An aspartate on a β-strand puts a negative charge amid histidine, tyrosine and aliphatic side chains at the site considered here. The target is an 8-oxo-dGTP diphosphatase, or possibly one domain of it, from an unclassified Candidatus Omnitrophota bacterium, and the binder is a 118-residue nanobody. All structures and the effects of all substitutions are computed, not measured.

Target sequence: MKPHLDVVAGLIKQGDKILISQRKENDTFGLLWEFPGGKIEEGESLEEALKREIKEELGVEIKSKKLIHTFEDETEKLKITVYLLEGEITKGKLQALECNNFAMVSLEKLKEFELAPVDKKILHFLQCNYKATPPEEN

Starting nanobody sequence: QVQLVQSGGGLVQAGGSLRLSCAASVRIALVLRMGWYRQAPGKQRELVADITISGNTNYADSGKGRFTISRDNAKNTVYLQMNRLKPEDTAVYYCHALVNGVGRVSAWGQGTQVTVSS

The two are predicted to dock like this:
């Protein structure tokens, strides 16, 4: 029976832009892009794990919001469940601390990036279920 | 403390069906992943099926195509429908839940005997 890993990922928004990060070259799926996040550590809630991972990888504080959806992925050695949380940046300036790069991109432009396998599932879900931001009311 | 109360199980003839239930003491919306493990005499406990808070299901090969896991949010309950049962399915079935609370908590049910006679 393969081990089962629980991972958090953030749909972190600023306006109509979504934060993505690029994995380091020597990591699994190196240089592919992902919704930032990581392994949930022992004793952490989903919200605590996301805050920690974003701070460590990108140097900013976030406010976690609701759990949006879960996604499954599997390698020959490992089964993975990804918990996608909504969030927004509250403090700090983005820095590539534990990743190769980052980008703030619209949902439409996400398909132009080479995403890791589970992140392609996330993108597909968002394209099917995520409503565009309504026009500003003036 | 999360409590899991199991029901269902019992003795059934090969080819028959059983439905296992597992009710959680917390709202099921806090249950990140919930499912069933089983342990036959002399064997290690193995995953049978689980379901995530978003409804994504996972099945072990031994029950794939015969077992269906589902959740009922109104009743805070997860069900395992087991069809076309075989003597090899005889085991104690344990409900398991992973809960997002103050920290993340794992809970186990008391166990339910399933016996499949030939």
């Amino acid at each position: 029976m393969k081990p089962h890993l629980d991972v958090v990922a953030g749909l972190i928004k600023q306006g109509d832009k979504i934060l993505i990060s690029q994995r380091k070259e020597n990591d699994t799926f190196g240089l592919l892009w992902e919704f930032p996040g990581g392994k949930i550590e022992e004793g952490e809630s989903l919200e605590e794990a996301l805050k920690r991972e974003i701070k460590e990888e990108l140097g900013v504080e976030i406010k976690s919001k609701k759990l949006i959806h879960t996604f499954e992925d599997e390698t020959e050695k490992l089964k993975i469940t990804v918990y996608l949380l909504e969030g927004e940046i509250t403090k700090g300036k983005l820095q590539a601390l534990e990743c190769n790069n980052f980008a703030m991109v619209s949902l439409e432009k996400l398909k132009e990036f080479e995403l890791a396998p589970v992140d392609k599932k996330i993108l597909h879900f968002l394209q099917c279920n995520y409503k565009a931001t309504p026009p500003e009311e003036n | 403390q999360v409590q899991l109360v199991q029901s269902g199980g019992g003795l059934v003839q090969a080819g028959g069906s059983l439905r296992l239930s597992c009710a959680a003491s917390v709202r099921i919306a806090l249950v990140l992943r919930m499912g069933w493990y089983r342990q036959a005499p002399g064997k290690q406990r193995e995953l049978v099926a689980d379901i995530t808070i978003s409804g994504n299901t996972n099945y072990a090969d031994s029950g794939k195509g015969r077992f269906t896991i589902s959740r009922d949010n109104a009743k805070n309950t997860v069900y395992l429908q087991m069809n076309r049962l075989k003597p090899e399915d005889t085991a104690v079935y344990y409900c398991h839940a992973l809960v997002n609370g103050v920290g993340r908590v794992s809970a186990w049910g008391q166990g339910t005997q399933v016996t499949v006679s030939s």

Residues are numbered sequentially along each chain, not by an antibody convention. The site comprises strands carrying that aspartate, D6, along with H4, H69 to E72, K79, T81 and Y83, a loop running from I40 to S45, a helix beginning at L46, and the loop residues M1 and L67. Each design is made from the best design so far and compared with it, and a substitution is carried forward only if it improves the prediction.

The T52I substitution is predicted to reduce affinity. In the starting design, T52 of CDR2 forms a hydrogen bond with target T70. Isoleucine keeps the β-branched shape of threonine but has no hydroxyl, and the variant cannot be placed on the target with confidence. Loss of the polar pairing is a plausible cause, although the added bulk may also matter.

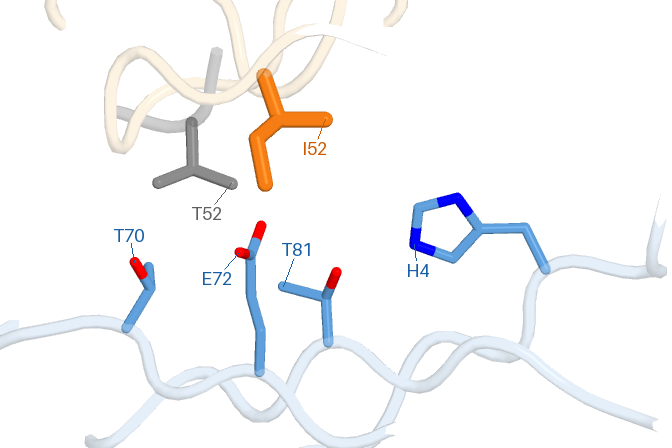
Binder substitution T52I beside target H4, T70, E72 and T81, with the old side chain in gray, the new one in orange and target residues in blue. Here and below, any dashes link polar atoms that lie close in one sampled model; the text counts only contacts that most of the models share.

The L98E mutant looks like a step backward in predicted binding. L98 of CDR3 only grazes target D6 and Y83, yet with glutamate in its place the model finds no reliable binding mode. The position probably suits a nonpolar side chain, and a carboxylate so close to target D6 would add charge repulsion.

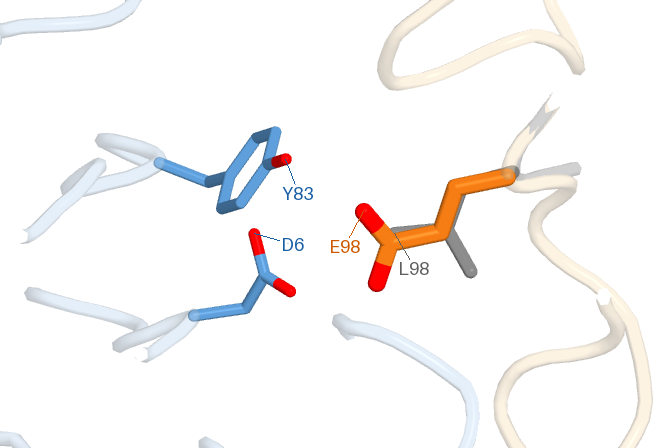
L98E, laid onto the earlier design's pose, with target D6 and Y83.

The T52Y variant is expected to lose affinity for the target. Tyrosine has a hydroxyl, but at the far end of a large ring, where it is unlikely to reproduce the hydrogen bond from binder T52 to target T70. The modelled complex is uncertain, which fits a need for a small polar group at this position.

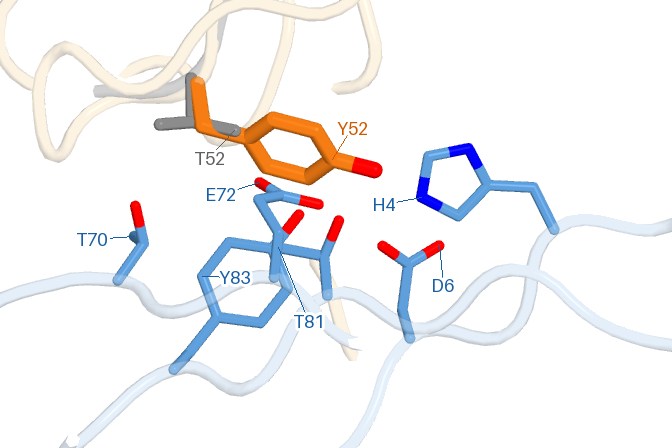
T52Y, overlaid on the earlier design's pose, with target H4, D6, T70, E72, T81 and Y83.

For N100L, the computed effect is weaker binding. N100 of CDR3 sits at the start of the target helix, where it rests against L46 and hydrogen-bonds to the L46 backbone and to E47. Leucine is similar in size but can make neither bond, and no dependable arrangement emerges. Exposed backbone groups at a helix end generally favor polar partners, which may explain why hydrophobic contact is not enough.

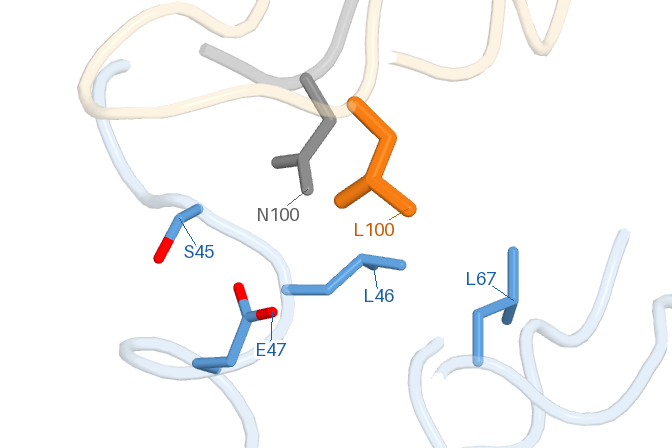
N100L with target S45, L46, E47 and L67.

The D50K mutant appears to be a setback in the prediction. D50 of CDR2 makes only marginal contact with target H4, and the position of the lysine variant on the target is unresolved. A positive charge could be unwelcome near target K79, but the slight original contact does not establish a cause.

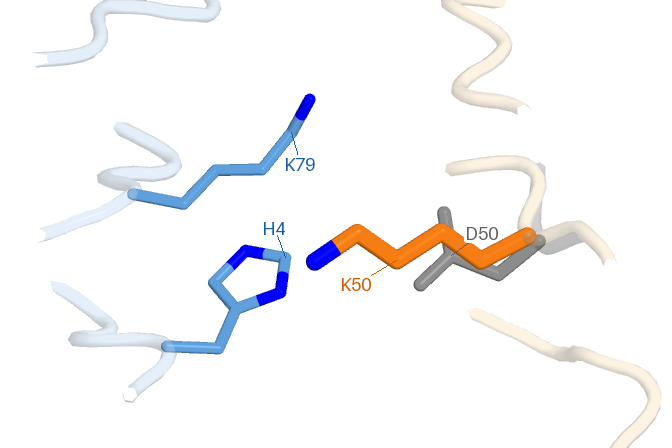
D50K, superimposed on the earlier design's pose, with target H4 and K79.

The R33Y variant is predicted to bind more weakly. R33 of CDR1 lies against target H4, hydrogen-bonds to it and forms a salt bridge with target D6. Tyrosine could offer a flat surface and a hydrogen bond, but not a positive charge. The variant has no well-defined docking position, suggesting that a ring cannot stand in for the guanidinium group.

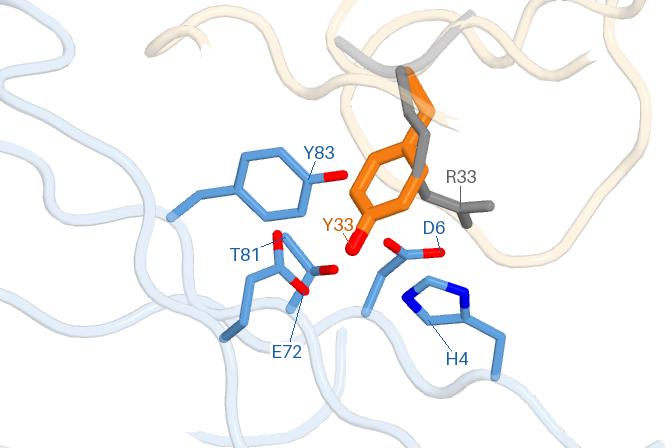
R33Y, laid onto the earlier design's pose, with target H4, D6, E72, T81 and Y83.

R33Q is likewise affinity-reducing in the model. Glutamine keeps a flexible chain and the ability to hydrogen-bond, but it is neutral and shorter than arginine. The complex is again poorly determined, so polarity alone seems insufficient to engage target H4 and D6.

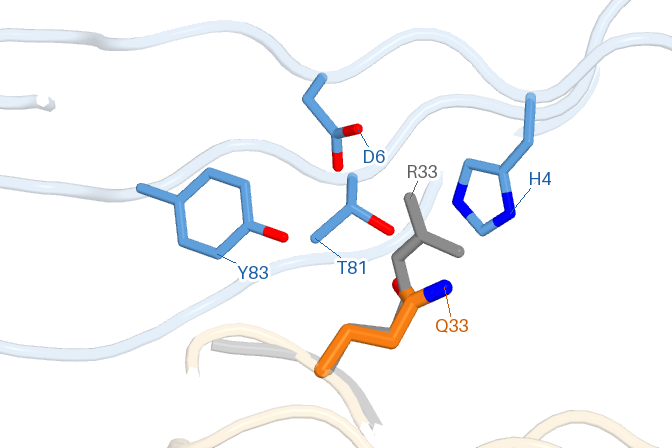
R33Q, overlaid on the earlier design's pose, with target H4, D6, T81 and Y83.

The I53T mutant looks worse in predicted binding. I53 of CDR2 makes a hydrophobic contact with target L67. Threonine retains the branch but is smaller and more polar, and the model cannot settle on a placement for the variant. A poorer fit against the target leucine is the likely explanation.

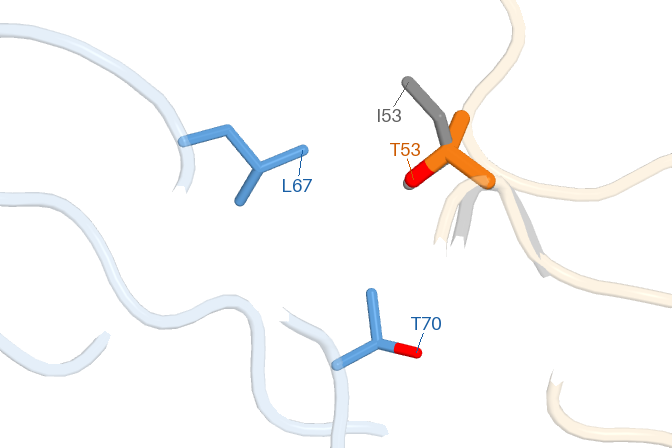
I53T, superimposed on the earlier design's pose, with target L67 and T70.

The R33L variant is expected to give up affinity. Leucine might preserve some of the nonpolar contact between binder R33 and target H4, but it can form neither the hydrogen bond to H4 nor the salt bridge to D6. No trustworthy complex results, consistent with a requirement for the charged end of arginine.

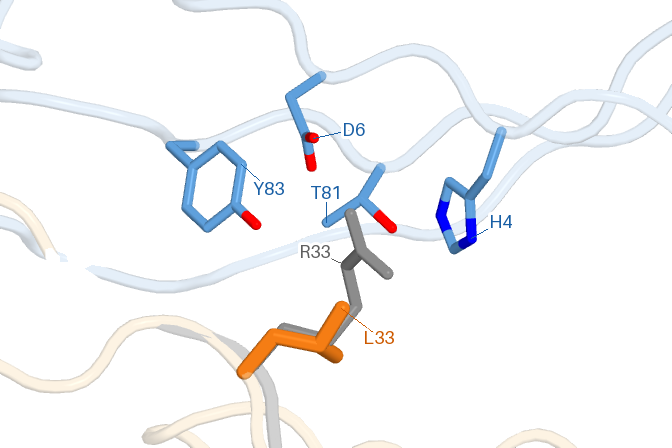
R33L, laid onto the earlier design's pose, with target H4, D6, T81 and Y83.

T52N is predicted to lower affinity. Asparagine is fairly small and could in principle replace the hydrogen bond from binder T52 to target T70, yet its binding mode is uncertain. Taken with the isoleucine and tyrosine designs, this suggests that the position needs both the compact shape of threonine and the exact placement of its hydroxyl. The starting sequence remains the best design so far.

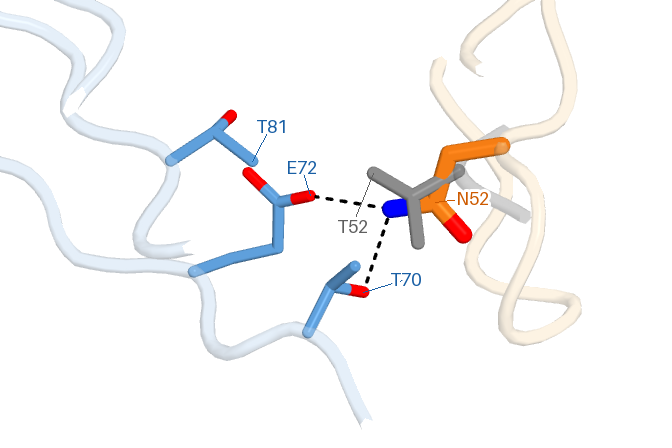
T52N with target T70, E72 and T81.

The R104V mutant looks like an improvement in predicted binding. R104 of CDR3 forms a salt bridge with target D6 and leans on target I40. Valine gives up the salt bridge, keeps the I40 contact, adds one with target S45 and makes a backbone-to-backbone hydrogen bond with target E44. A short, branched side chain may let CDR3 lie closer to this loop, while binder R33 still supplies a partner for D6. R104V is carried forward.

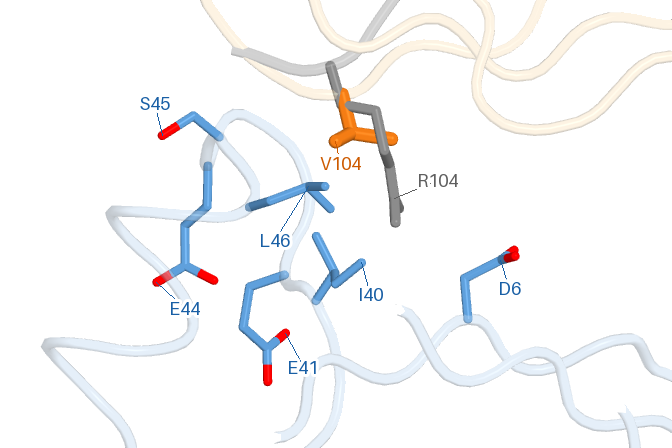
R104V with target D6, I40, E41, E44, S45 and L46.

The I53L variant is predicted to lose a great deal of affinity relative to the R104V design. Leucine is as large and about as hydrophobic as isoleucine, differing in where the chain branches, yet the contact with target L67 gives way to an ill-defined complex. Since threonine is also disfavored, the position appears to need the shape and the nonpolar character of isoleucine together.

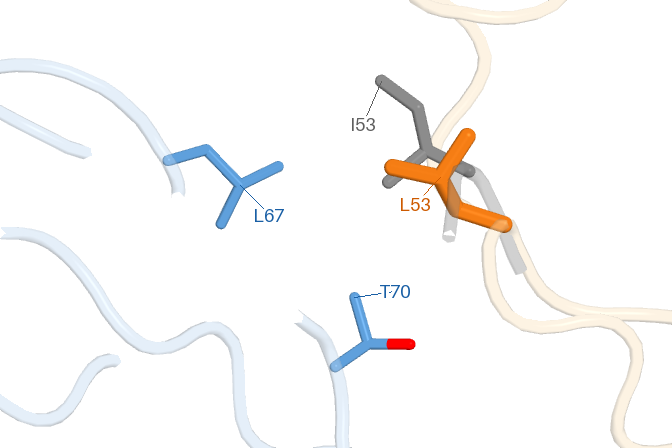
I53L with target L67 and T70.

For G103M, the computed effect is a large gain in affinity. G103 of CDR3 has no side chain and only skims target G43, E44 and S45, whereas methionine settles against G43 and E44. A target glycine leaves its backbone accessible, and the flexible methionine plausibly covers that surface and the nonpolar part of the adjacent glutamate. The best design so far becomes R104V+G103M.

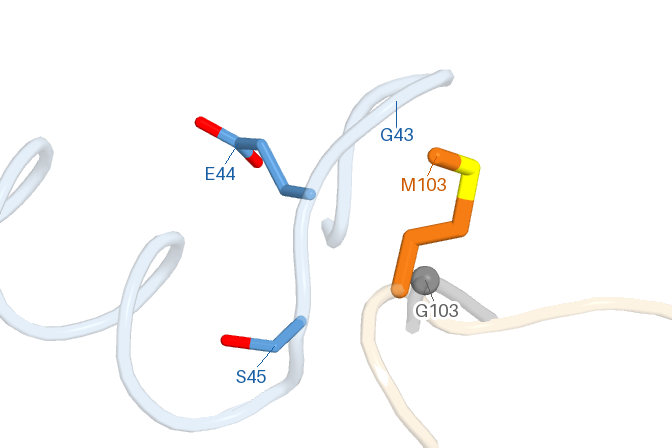
G103M with target G43, E44 and S45.

The L98Q mutant looks like a major step backward in the prediction. In the best design so far, binder L98 rests directly against target D6, and with glutamine the model no longer places the nanobody reliably. Because glutamine is neutral, charge repulsion cannot account for both this result and that of L98E. Loss of the leucine's nonpolar shape is the simpler shared explanation.

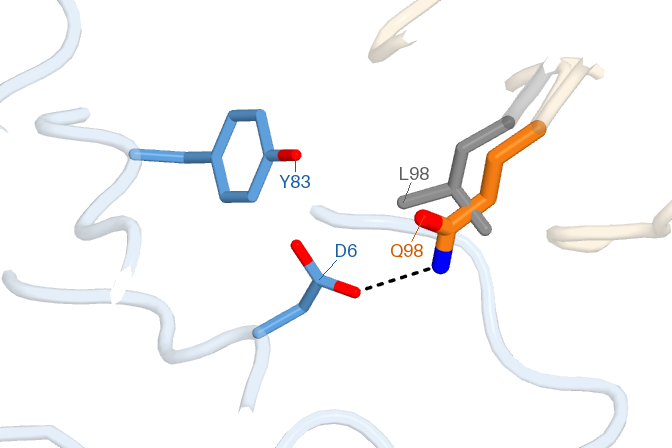
L98Q with target D6 and Y83.

The R33I variant is expected to bind far more weakly. Isoleucine cannot reproduce the hydrogen bond to target H4 or the salt bridge to target D6, and the complex is left unresolved. With valine now at binder position 104, this design has lost both arginines that originally paired with D6, which may contribute to the size of the drop.

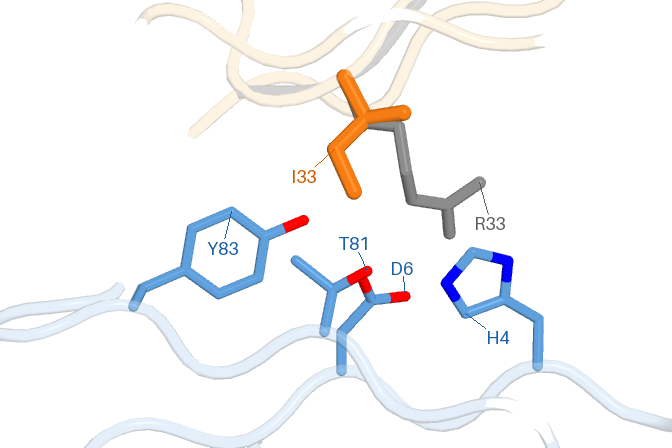
R33I, overlaid on the earlier design's pose, with target H4, D6, T81 and Y83.

D50Y is predicted to enhance affinity. Where the binder's aspartate hardly reaches target H4, tyrosine lies against target H4, E72 and K79 and hydrogen-bonds to E72. Binder N58 loses its close packing with K79 in the process. Lysine also removes the negative charge without benefit, so the gain probably comes from the ring filling space and presenting its hydroxyl to E72. The best design so far becomes R104V+G103M+D50Y.

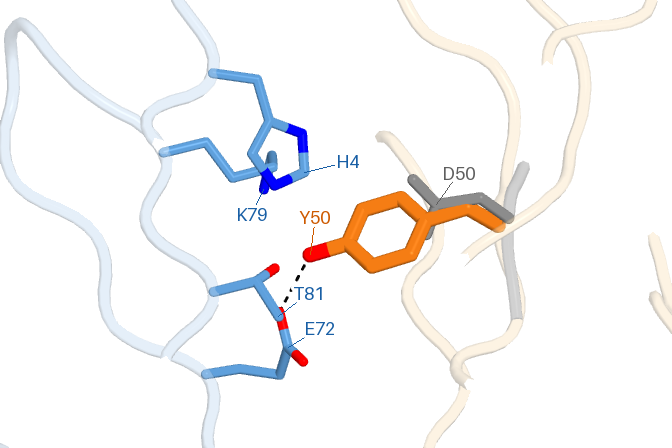
D50Y with target H4, E72, K79 and T81.

The S54G mutant looks like a step down in predicted binding. S54 of CDR2 sits against target H69 and T70 and hydrogen-bonds to both the side chain and the backbone of T70, whereas glycine keeps only faint contact with these residues. Nearby, binder N56 gains contact with target E72 but loses its hydrogen bond to the T70 backbone. The serine thus seems to help hold this part of CDR2 against the strand, and it is retained.

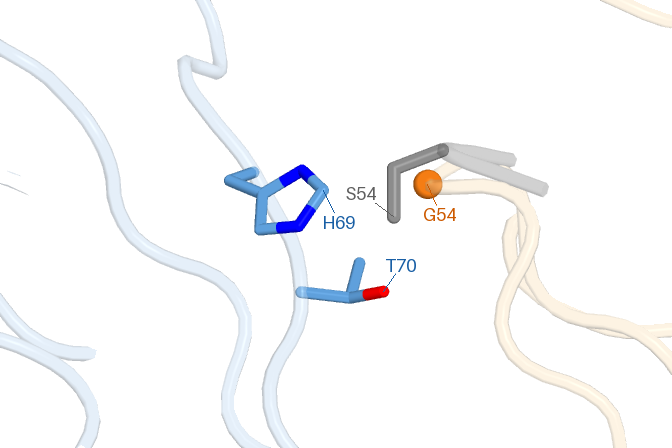
S54G with target H69 and T70.

The best design overall is D50Y+G103M+R104V, which has a confidently modelled interface and is predicted to bind far better than the starting nanobody. In this complex the unchanged framework also takes part: binder Y37 and R45 contact target M1, binder Q44 hydrogen-bonds to the M1 backbone, and binder L47 lies against target K79.

Final nanobody sequence: QVQLVQSGGGLVQAGGSLRLSCAASVRIALVLRMGWYRQAPGKQRELVAYITISGNTNYADSGKGRFTISRDNAKNTVYLQMNRLKPEDTAVYYCHALVNGVMVVSAWGQGTQVTVSS

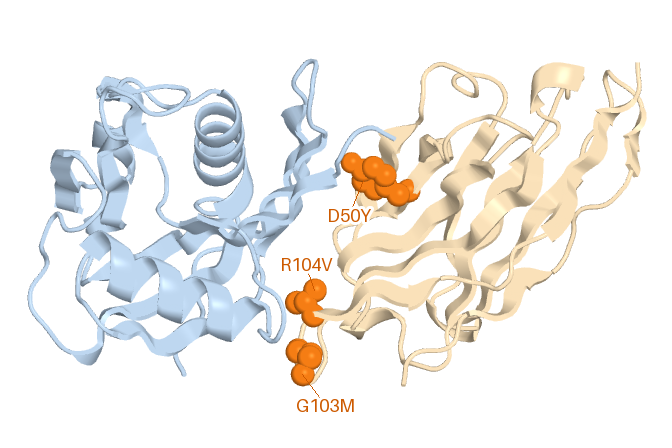
The whole final complex, with the target in pale blue, the binder in pale orange and the side chains that differ from the start as orange spheres.

For this target, the predictions favor an arginine at binder position 33 to engage target H4 and D6, with a nonpolar leucine at 98 beside the same aspartate. Along the strand bearing target T70, they favor small hydrogen-bonding side chains, specifically binder T52 and S54, and an isoleucine at 53 against target L67. At the start of the target helix, they favor the polar amide of binder N100. Binder L32, against target L46 and Y83, and binder N56 and N58, bonded to target T70 and K79, also contribute contacts, but their preferences are untested.

The predicted gains come from a closer fit at the remaining surfaces: a tyrosine at binder position 50 among target H4, E72 and K79, and a methionine at 103 and a valine at 104 along the target loop from I40 to S45, even at the cost of the salt bridge from 104. The predictions argue against neutral replacements for binder R33, glutamate or glutamine at 98, lysine at 50, leucine at 100, glycine at 54, and even seemingly conservative changes at 52 and 53.